# Mutations in a helical minibinder against a bacterial DUF1844 protein

The surface covered by the binder lies on a bacterial DUF1844 domain-containing protein and comprises a helix near the amino terminus, the loop that follows it and part of a later helix. The binder, a 75-residue miniprotein, lays two helices across this surface. All structures here are computed, and each verdict on binding comes from assessing a modelled interface, with nothing measured.

Target sequence: MSENNQKSEALFMQLVLTFQMAAWQQMGKIKNPLTDKVERDLYQAQYSIDILEMLRSKTAGNLNDNEKQFLNKILSELQLNYIDEMSKEKKEREQKKETVKEEQGAEVKEEEKETAVKEKDEKNQEEKPKKSQKTGGEKSRRKSSKK

Starting binder sequence: SLEELERRIRVLDRYMEIVRMQMRTVREFFEEASREKGEDLSGQMRVYLSVFEEKEGAYRRAREAVIREYRRASQ

The predicted pose of the binder on its target:
């Protein structure tokens, strides 16, 4: 009787740990076991964390102390690491943006043929719409390595 | 191909390692809870770990099957 309840609790923990592993992999903390490569996709990592948050919400009032404490501990750790990885990715983009700015700021553009208008169009297409970071989920990243 | 089968073996080894990491996490959780409650939770912990051991065993059996296929293909 109580051993069957303990197995049910263990299965719950196993479910939680499955999404924890996915989030760890998607944060680049462990290798993808299928590709053997470190891959970072913070959009997918947030999705894995969102699933665990949904699980906590849907099971509220139905978890025993072990299940509740375990889920809360795992979620807290994941969210802290997610914020840290978001900060690292932001710094990497700023460093890359500074490099691109240095290249585009080289005023060696030839006379003008197609000239400043063409150059402006290329910059506008890619640089101006980067406000998508604020869409819906506050930490949403549209890509990192997806593709 | 033999290269594909080798890759599948490595993937299964990595999943088994992940299950062992998960078991360490569960063990640490119960050890901390035991200290906080002043109770011996080893019996409860053993039941929890058995569920993970079953999962690890399933990976091990799949790995053995891939090894048998690899041996047949290399003859």
């Amino acid at each position: 009787m109580s051993e069957n309840n303990q197995k049910s609790e263990a299965l719950f923990m196993q479910l939680v740990l499955t999404f924890q592993m996915a989030a760890w992999q998607q944060m680049g903390k462990i290798k993808n076991p299928l590709t053997d490569k470190v891959e970072r996709d913070l959009y997918q990592a947030q999705y894995s964390i969102d699933i665990l948050e949904m699980l906590r919400s849907k099971t509220a009032g139905n978890l025993n102390d072990n299940e509740k404490q375990f889920l809360n501990k795992i979620l807290s750790e994941l969210q802290l690491n997610y914020i840290d990885e978001m900060s690292k990715e932001k710094k990497e983009r700023e460093q890359k943006k500074e490099t691109v700015k240095e290249e585009q700021g080289a005023e060696v553009k030839e006379e003008e043929k197609e000239t400043a208008v063409k150059e402006k169009d290329e910059k506008n297409q890619e640089e101006k719409p980067k406000k998508s970071q604020k869409t819906g989920g506050e930490k949403s990243r549209r890509k990192s390595s997806k593709k | 191909s033999l290269e594909e089968l080798e890759r599948r073996i490595r993937v299964l080894d990595r999943y088994m390692e992940i299950v062992r990491m998960q078991m360490r996490t569960v063990r640490e959780f119960f050890e901390e809870a035991s200290r906080e409650k002043g109770e011996d939770l080893s019996g409860q912990m053993r039941v929890y770990l058995s569920v993970f051991e079953e999962k690890e065993g399933a990976y091990r059996r799949a790995r053995e099957a891939v090894i048998r296929e690899y041996r047949r293909a290399s003859q």

The target's first helix offers nonpolar groups at Ala10, Met13, Leu17 and Met21, with Gln6 and Gln14 among them. The loop presents Pro33, Leu34 and Asp36, and the later helix Asn66, Gln69 and Phe70. Each design is made from, and compared with, the best one so far, called the reference. Mutated positions always belong to the binder.

## Design 1: arginine 63 to glutamate

Mutating arginine 63 to glutamate leaves predicted binding essentially unchanged. Neither side chain makes a lasting contact with the target from this point on the second helix, which probably explains why the charge can be reversed. The starting binder remains the reference.

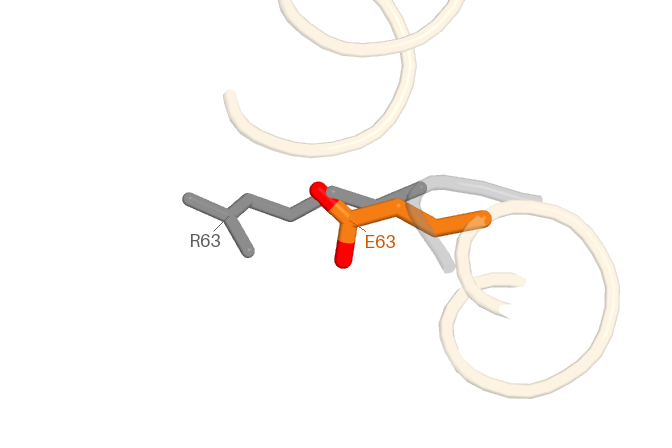
Arginine 63 to glutamate, with the old side chain gray and the new one orange; target residues, blue in these close-ups, are too distant to be drawn here. Each close-up shows one of several predicted models, with close polar atoms joined by dashes; the text goes by what most predictions agree on, which may be fewer bonds.

## Design 2: phenylalanine 30 to tyrosine

With phenylalanine 30 changed to tyrosine, the binder is predicted to bind worse. Phe30, on the first helix, only grazes the target's Met13 and Asn66. The variant cannot be placed reliably on the target, so its contacts are unknown, though the added hydroxyl may lack room or a hydrogen-bonding partner. Phe30 stays.

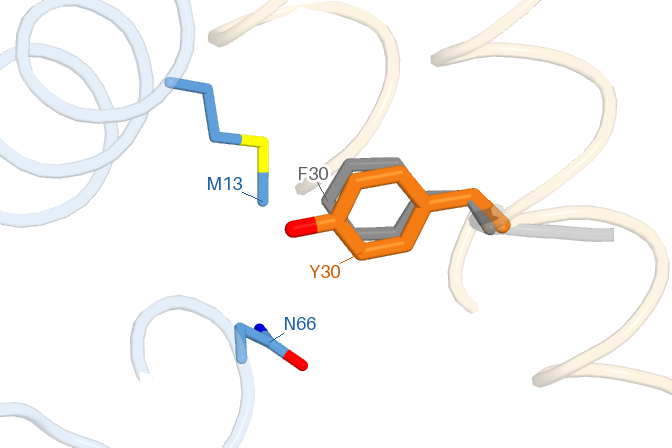
Phenylalanine 30 to tyrosine beside target Met13 and Asn66, with the variant laid onto the earlier pose.

## Design 3: tyrosine 48 to threonine

Tyrosine 48 to threonine gives a predicted gain. From the second helix, Tyr48 lies against the target's Gln6, Glu9, Ala10 and Met13 and hydrogen bonds to Glu9, whereas Thr48 retains only Ala10. Elsewhere, binder Met21 reaches target Ile30, binder Phe30 settles against target Met13, and binder Lys37 hydrogen bonds to target Asn66, although binder Val51 loses target Leu11.

Removing the large ring may let the helices seat better as a whole, outweighing the local loss. This design becomes the reference.

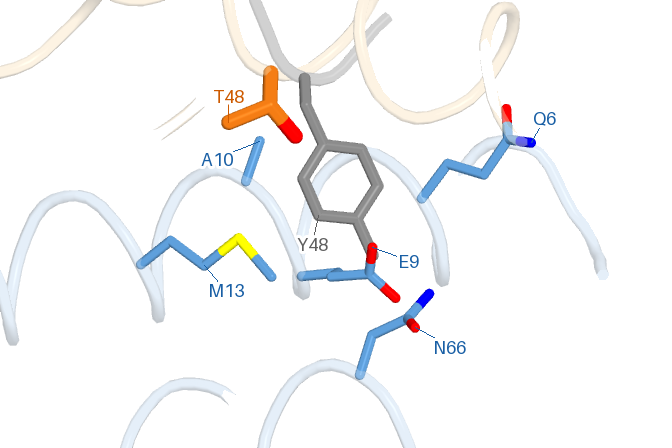
Tyrosine 48 to threonine among target Gln6, Glu9, Ala10, Met13 and Asn66.

## Design 4: arginine 14 to tyrosine

A predicted loss follows the mutation of arginine 14 to tyrosine. Arg14, on the first helix, rests against the target loop, forming a salt bridge with Asp36 and a hydrogen bond to the Pro33 backbone. Tyr14 still touches Pro33 but exchanges those polar links for a hydrogen bond to target Gln25.

Binder Tyr15 and Ile18 both lose their contact with Pro33, while binder Lys37 gains a salt bridge with target Asp65. The rigid ring plausibly holds its neighbours away from the loop, and the mutation is not kept.

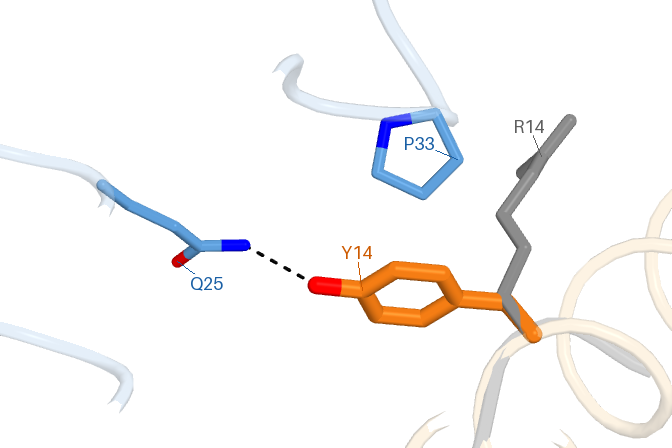
Arginine 14 to tyrosine near target Gln25 and Pro33, with the old binder laid onto the new pose.

## Design 5: glutamine 22 to glutamate

The design with glutamine 22 mutated to glutamate is predicted to bind better. Both side chains extend from the first helix to lie against the target's Leu17 and Met21. They are almost identical in shape, so the new negative charge may matter, but the contacts reveal no cause for the gain. Glu22 joins Thr48 in the reference.

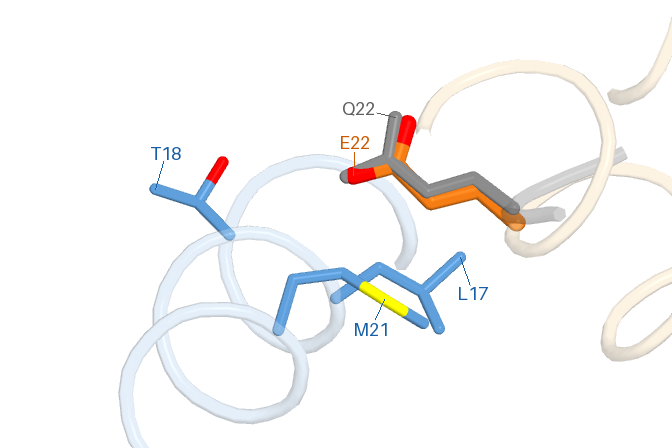
Glutamine 22 to glutamate next to target Leu17, Thr18 and Met21.

## Design 6: phenylalanine 29 to glutamate

Phenylalanine 29 to glutamate produces a large predicted loss. The Phe29 ring spans two target helices, contacting Met13 on one and Asn66, Gln69 and Phe70 on the other. With glutamate there, modelling finds no dependable arrangement of the complex. A carboxylate cannot supply the same nonpolar surface and is costly to bury, which suggests that the ring serves as an anchor. The reference keeps it.

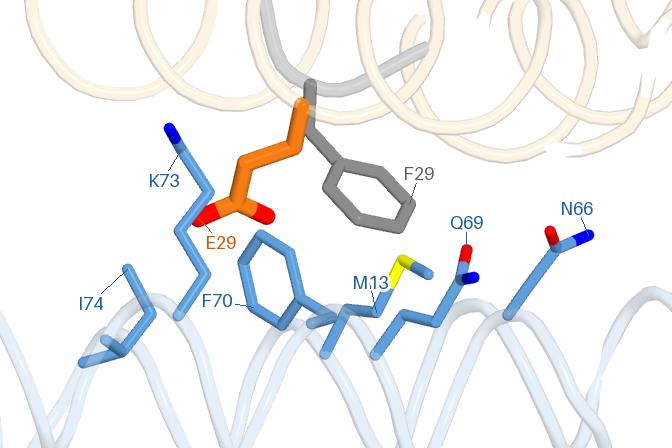
Phenylalanine 29 to glutamate, with the variant laid onto the earlier pose, amid target Met13, Asn66, Gln69, Phe70, Lys73 and Ile74.

## Design 7: arginine 7 to lysine

Changing arginine 7 to lysine makes no appreciable difference to predicted binding. Near the start of the first helix, either residue just brushes the target's Leu34. The exchange preserves a long, positive side chain at the rim of the interface, where little seems to depend on its exact shape. Arg7 is retained.

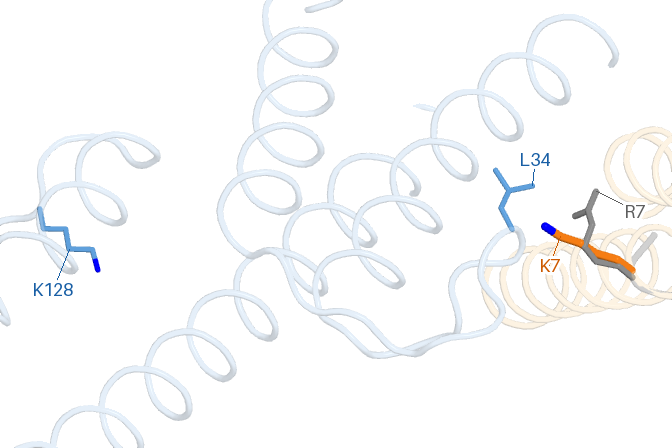
Arginine 7 to lysine, shown with target Leu34 and Lys128.

## Design 8: lysine 55 to leucine

When lysine 55 becomes leucine, the design is predicted to bind worse. Both residues make only marginal contact with the target's Gln14 from the second helix, so the contacts do not account for the loss. Leucine may simply suit this polar edge less well than a flexible, charged chain. The mutation is dropped.

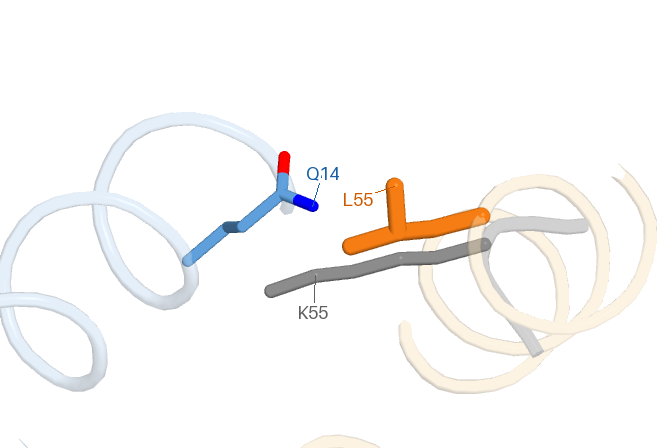
Lysine 55 to leucine beside target Gln14.

## Design 9: arginine 14 to threonine

Arginine 14 to threonine is neutral for predicted binding. In the current reference, Arg14 pairs with the target's Asp36 but also sits close to its like-charged Lys31. Thr14 gives up both the attraction and the repulsion while staying against Pro33. Binder Arg10 takes over the salt bridge to Asp36, and binder Ile18 reaches target Ile30. These changes may roughly cancel, and the reference stands.

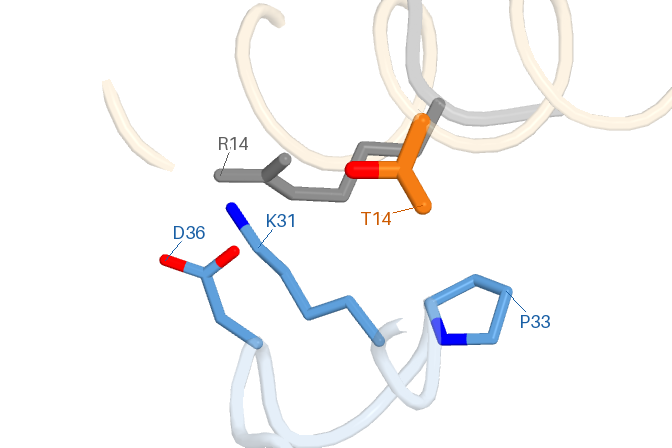
Arginine 14 to threonine facing target Lys31, Pro33 and Asp36.

## Design 10: glutamine 44 to threonine

Predicted binding holds level when glutamine 44 is mutated to threonine. Either polar side chain, on the second helix, only skims the target's Gln6, Glu9 and Asn66, so shortening it probably costs little. Binder Arg14 also moves away from target Lys31 and hydrogen bonds to the backbone of target Pro33, without net benefit. Gln44 stays.

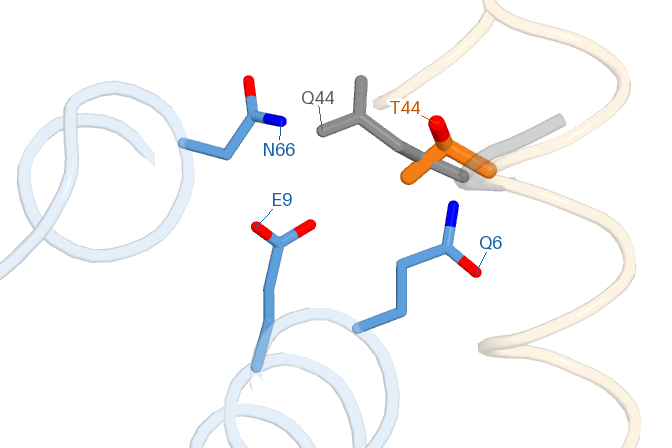
Glutamine 44 to threonine near target Gln6, Glu9 and Asn66.

## Design 11: phenylalanine 52 to tyrosine

Mutating phenylalanine 52 to tyrosine brings a predicted loss. Both rings, projecting from the second helix, lie against the target's Gln14 and Leu17, and the unchanged contacts leave the result unexplained. One possibility is that the hydroxyl lengthens an already bulky residue without finding a partner. Tyrosine is not carried forward.

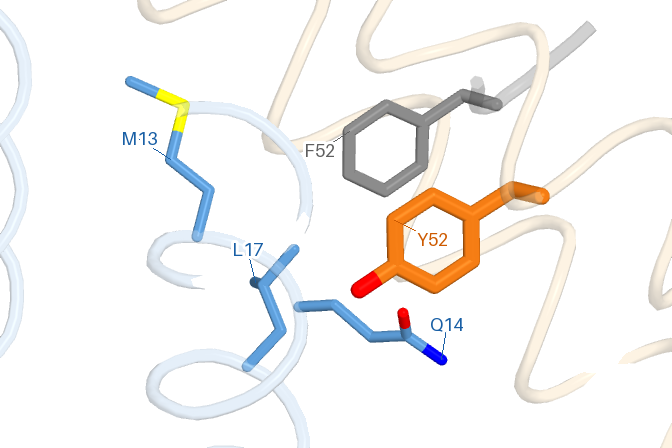
Phenylalanine 52 to tyrosine against target Met13, Gln14 and Leu17.

## Design 12: tyrosine 15 to tryptophan and threonine 48 to leucine

The design combining tyrosine 15 to tryptophan with threonine 48 to leucine is predicted to bind far worse. Position 15 still meets the target's Pro33, and position 48 still meets its Ala10 and Met13. Both side chains grow without gaining partners, so crowding is a reasonable guess, consistent with the earlier benefit of shrinking residue 48. Neither mutation is tested alone, so the loss cannot be assigned to one of them. Both are discarded.

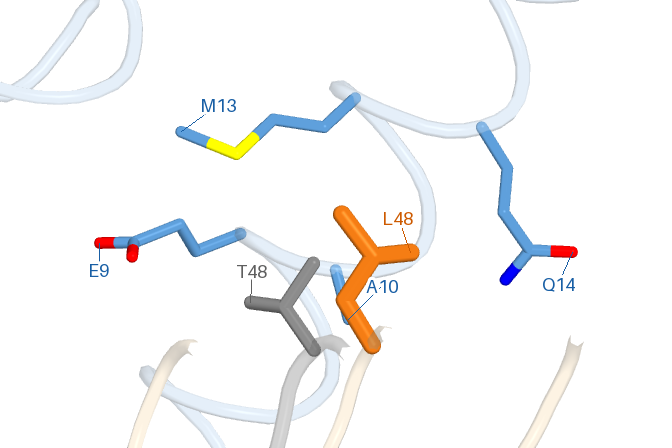
Threonine 48 to leucine among target Glu9, Ala10, Met13 and Gln14.

## Design 13: lysine 37 to glutamate

Lysine 37 to glutamate has little effect on predicted binding. At the end of the first helix, Lys37 forms a salt bridge with the target's Asp65 and a hydrogen bond with its Asn66, while Glu37 merely grazes its Gln69. Polar links at the edge of an interface compete with water, which may be why these can be lost so cheaply. The reference is unchanged.

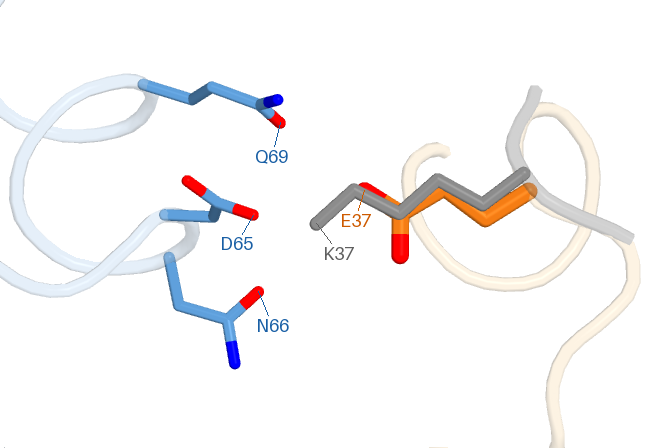
Lysine 37 to glutamate near target Asp65, Asn66 and Gln69.

## Design 14: arginine 14 to glycine

With arginine 14 mutated to glycine, the binder is predicted to bind better. Gly14 loses the salt bridge to the target's Asp36, escapes the nearby charge of its Lys31 and keeps only slight contact with its Pro33.

Relief of repulsion is unlikely to be the whole reason, because tyrosine and threonine also remove the charge. Size fits the series better: the bulky ring gives a loss, threonine no change and glycine a gain, as though the loop needs room. Although glycine usually destabilises helices, this design becomes the reference.

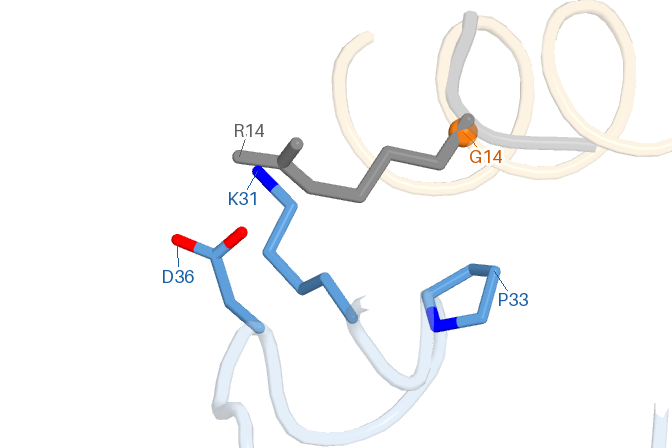
Arginine 14 to glycine opposite target Lys31, Pro33 and Asp36.

## Design 15: arginine 63 to glutamate

Made in the new reference, arginine 63 to glutamate again leaves predicted binding about the same. Both residues remain out of steady reach of the target, so the intervening mutations appear to have given this position no role in the interface. Arg63 is kept.

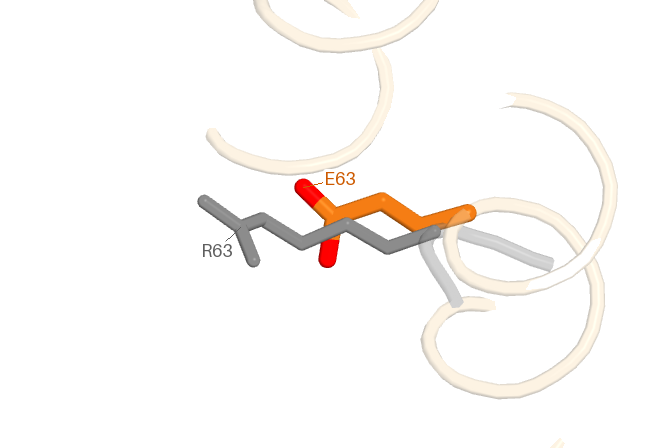
Arginine 63 to glutamate, with no target residue near enough to be drawn.

## Design 16: arginine 46 to glutamate and phenylalanine 52 to glutamine

Together, arginine 46 to glutamate and phenylalanine 52 to glutamine yield a predicted gain. Position 46, on the second helix, has no persistent target contact in either form. Gln52 trades the ring's contacts with the target's Gln14 and Leu17 for a hydrogen bond to Gln14. Binder Glu22 now also hydrogen bonds to Gln14, binder Lys37 forms its salt bridge with target Asp65, and binder Val51 rests against target Ala10.

Unlike tyrosine, glutamine is slim and flexible, and it may help satisfy the target's amide. An indirect contribution from the charge reversal at position 46 cannot be excluded, so the credit belongs to the pair. Both mutations enter the reference.

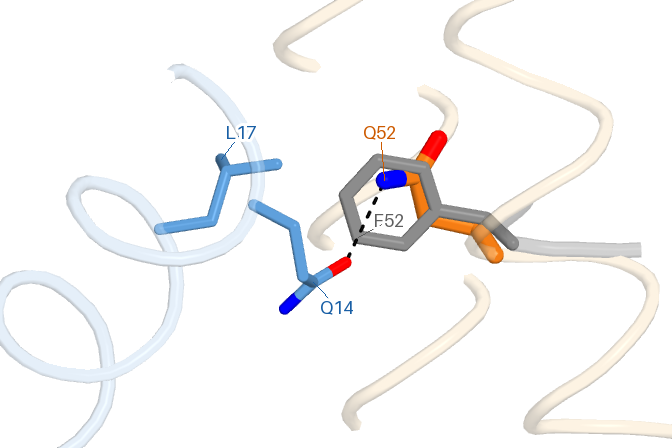
Phenylalanine 52 to glutamine beside target Gln14 and Leu17.

## Design 17: valine 47 to isoleucine

Valine 47 to isoleucine results in no clear change in predicted binding. Both branched side chains lie against the target's Gln6 from the second helix, so the extra carbon seems tolerated but unneeded. Binder Gln44 gains a hydrogen bond to the backbone of that same Gln6 and a contact with target Glu9, to no evident advantage. Val47 remains.

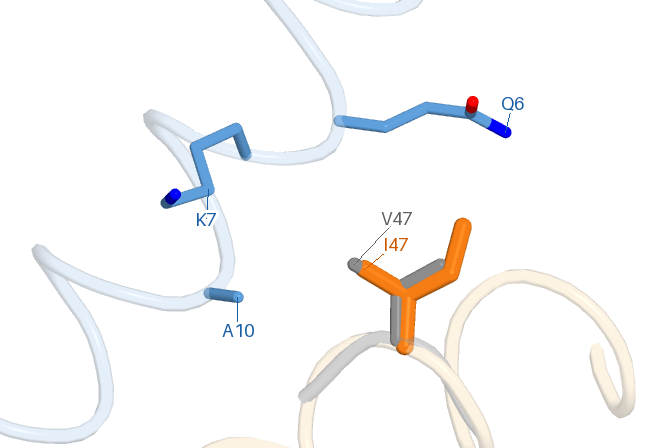
Valine 47 to isoleucine near target Gln6, Lys7 and Ala10.

## What the predictions favor on this target

The best binder overall is design 16, which carries Gly14, Glu22, Glu46, Thr48 and Gln52. It is predicted to bind far better than the starting binder, and its interface is modelled with confidence.

Final binder sequence: SLEELERRIRVLDGYMEIVRMEMRTVREFFEEASREKGEDLSGQMEVTLSVQEEKEGAYRRAREAVIREYRRASQ

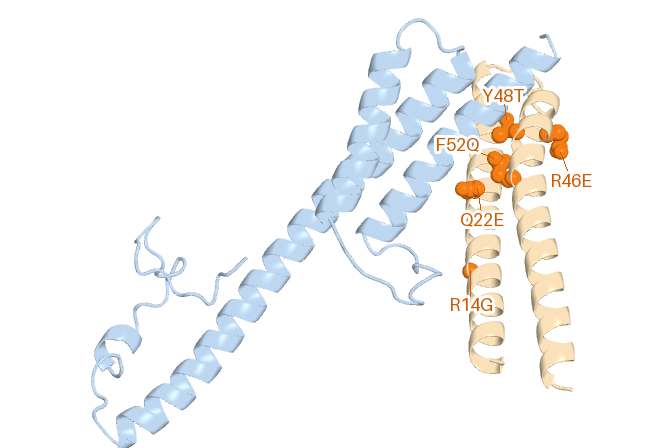
The final complex, with the target pale blue, the binder pale orange and the side chains that differ from the start as orange spheres.

The predictions favor a largely nonpolar face on the binder's first helix. Phe29 lies between the target's Met13 and Phe70, supported by binder Phe30 on Met13 and binder Thr25 on Leu17 and Phe70. Binder Tyr15, Ile18 and Met21 cover the target loop from Ile30 to Leu34, although their individual contributions are untested.

Around this core, the models favor a minimal residue at binder position 14, beside target Pro33, and a small one at position 48, against target Ala10 and Met13. Target Gln14 appears best served by polar partners, with Glu22 and Gln52 hydrogen bonding to it and Lys55 alongside, though Gln52 is tested only together with Glu46. Binder positions 7, 37, 44, 47 and 63 tolerate the substitutions tried.

The predictions argue against glutamate in place of the ring at position 29, tyrosine at 14, 30 or 52, leucine at 55, and enlarging 15 and 48 together. On this surface, a well-seated nonpolar core appears to count for more than added bulk or peripheral salt bridges.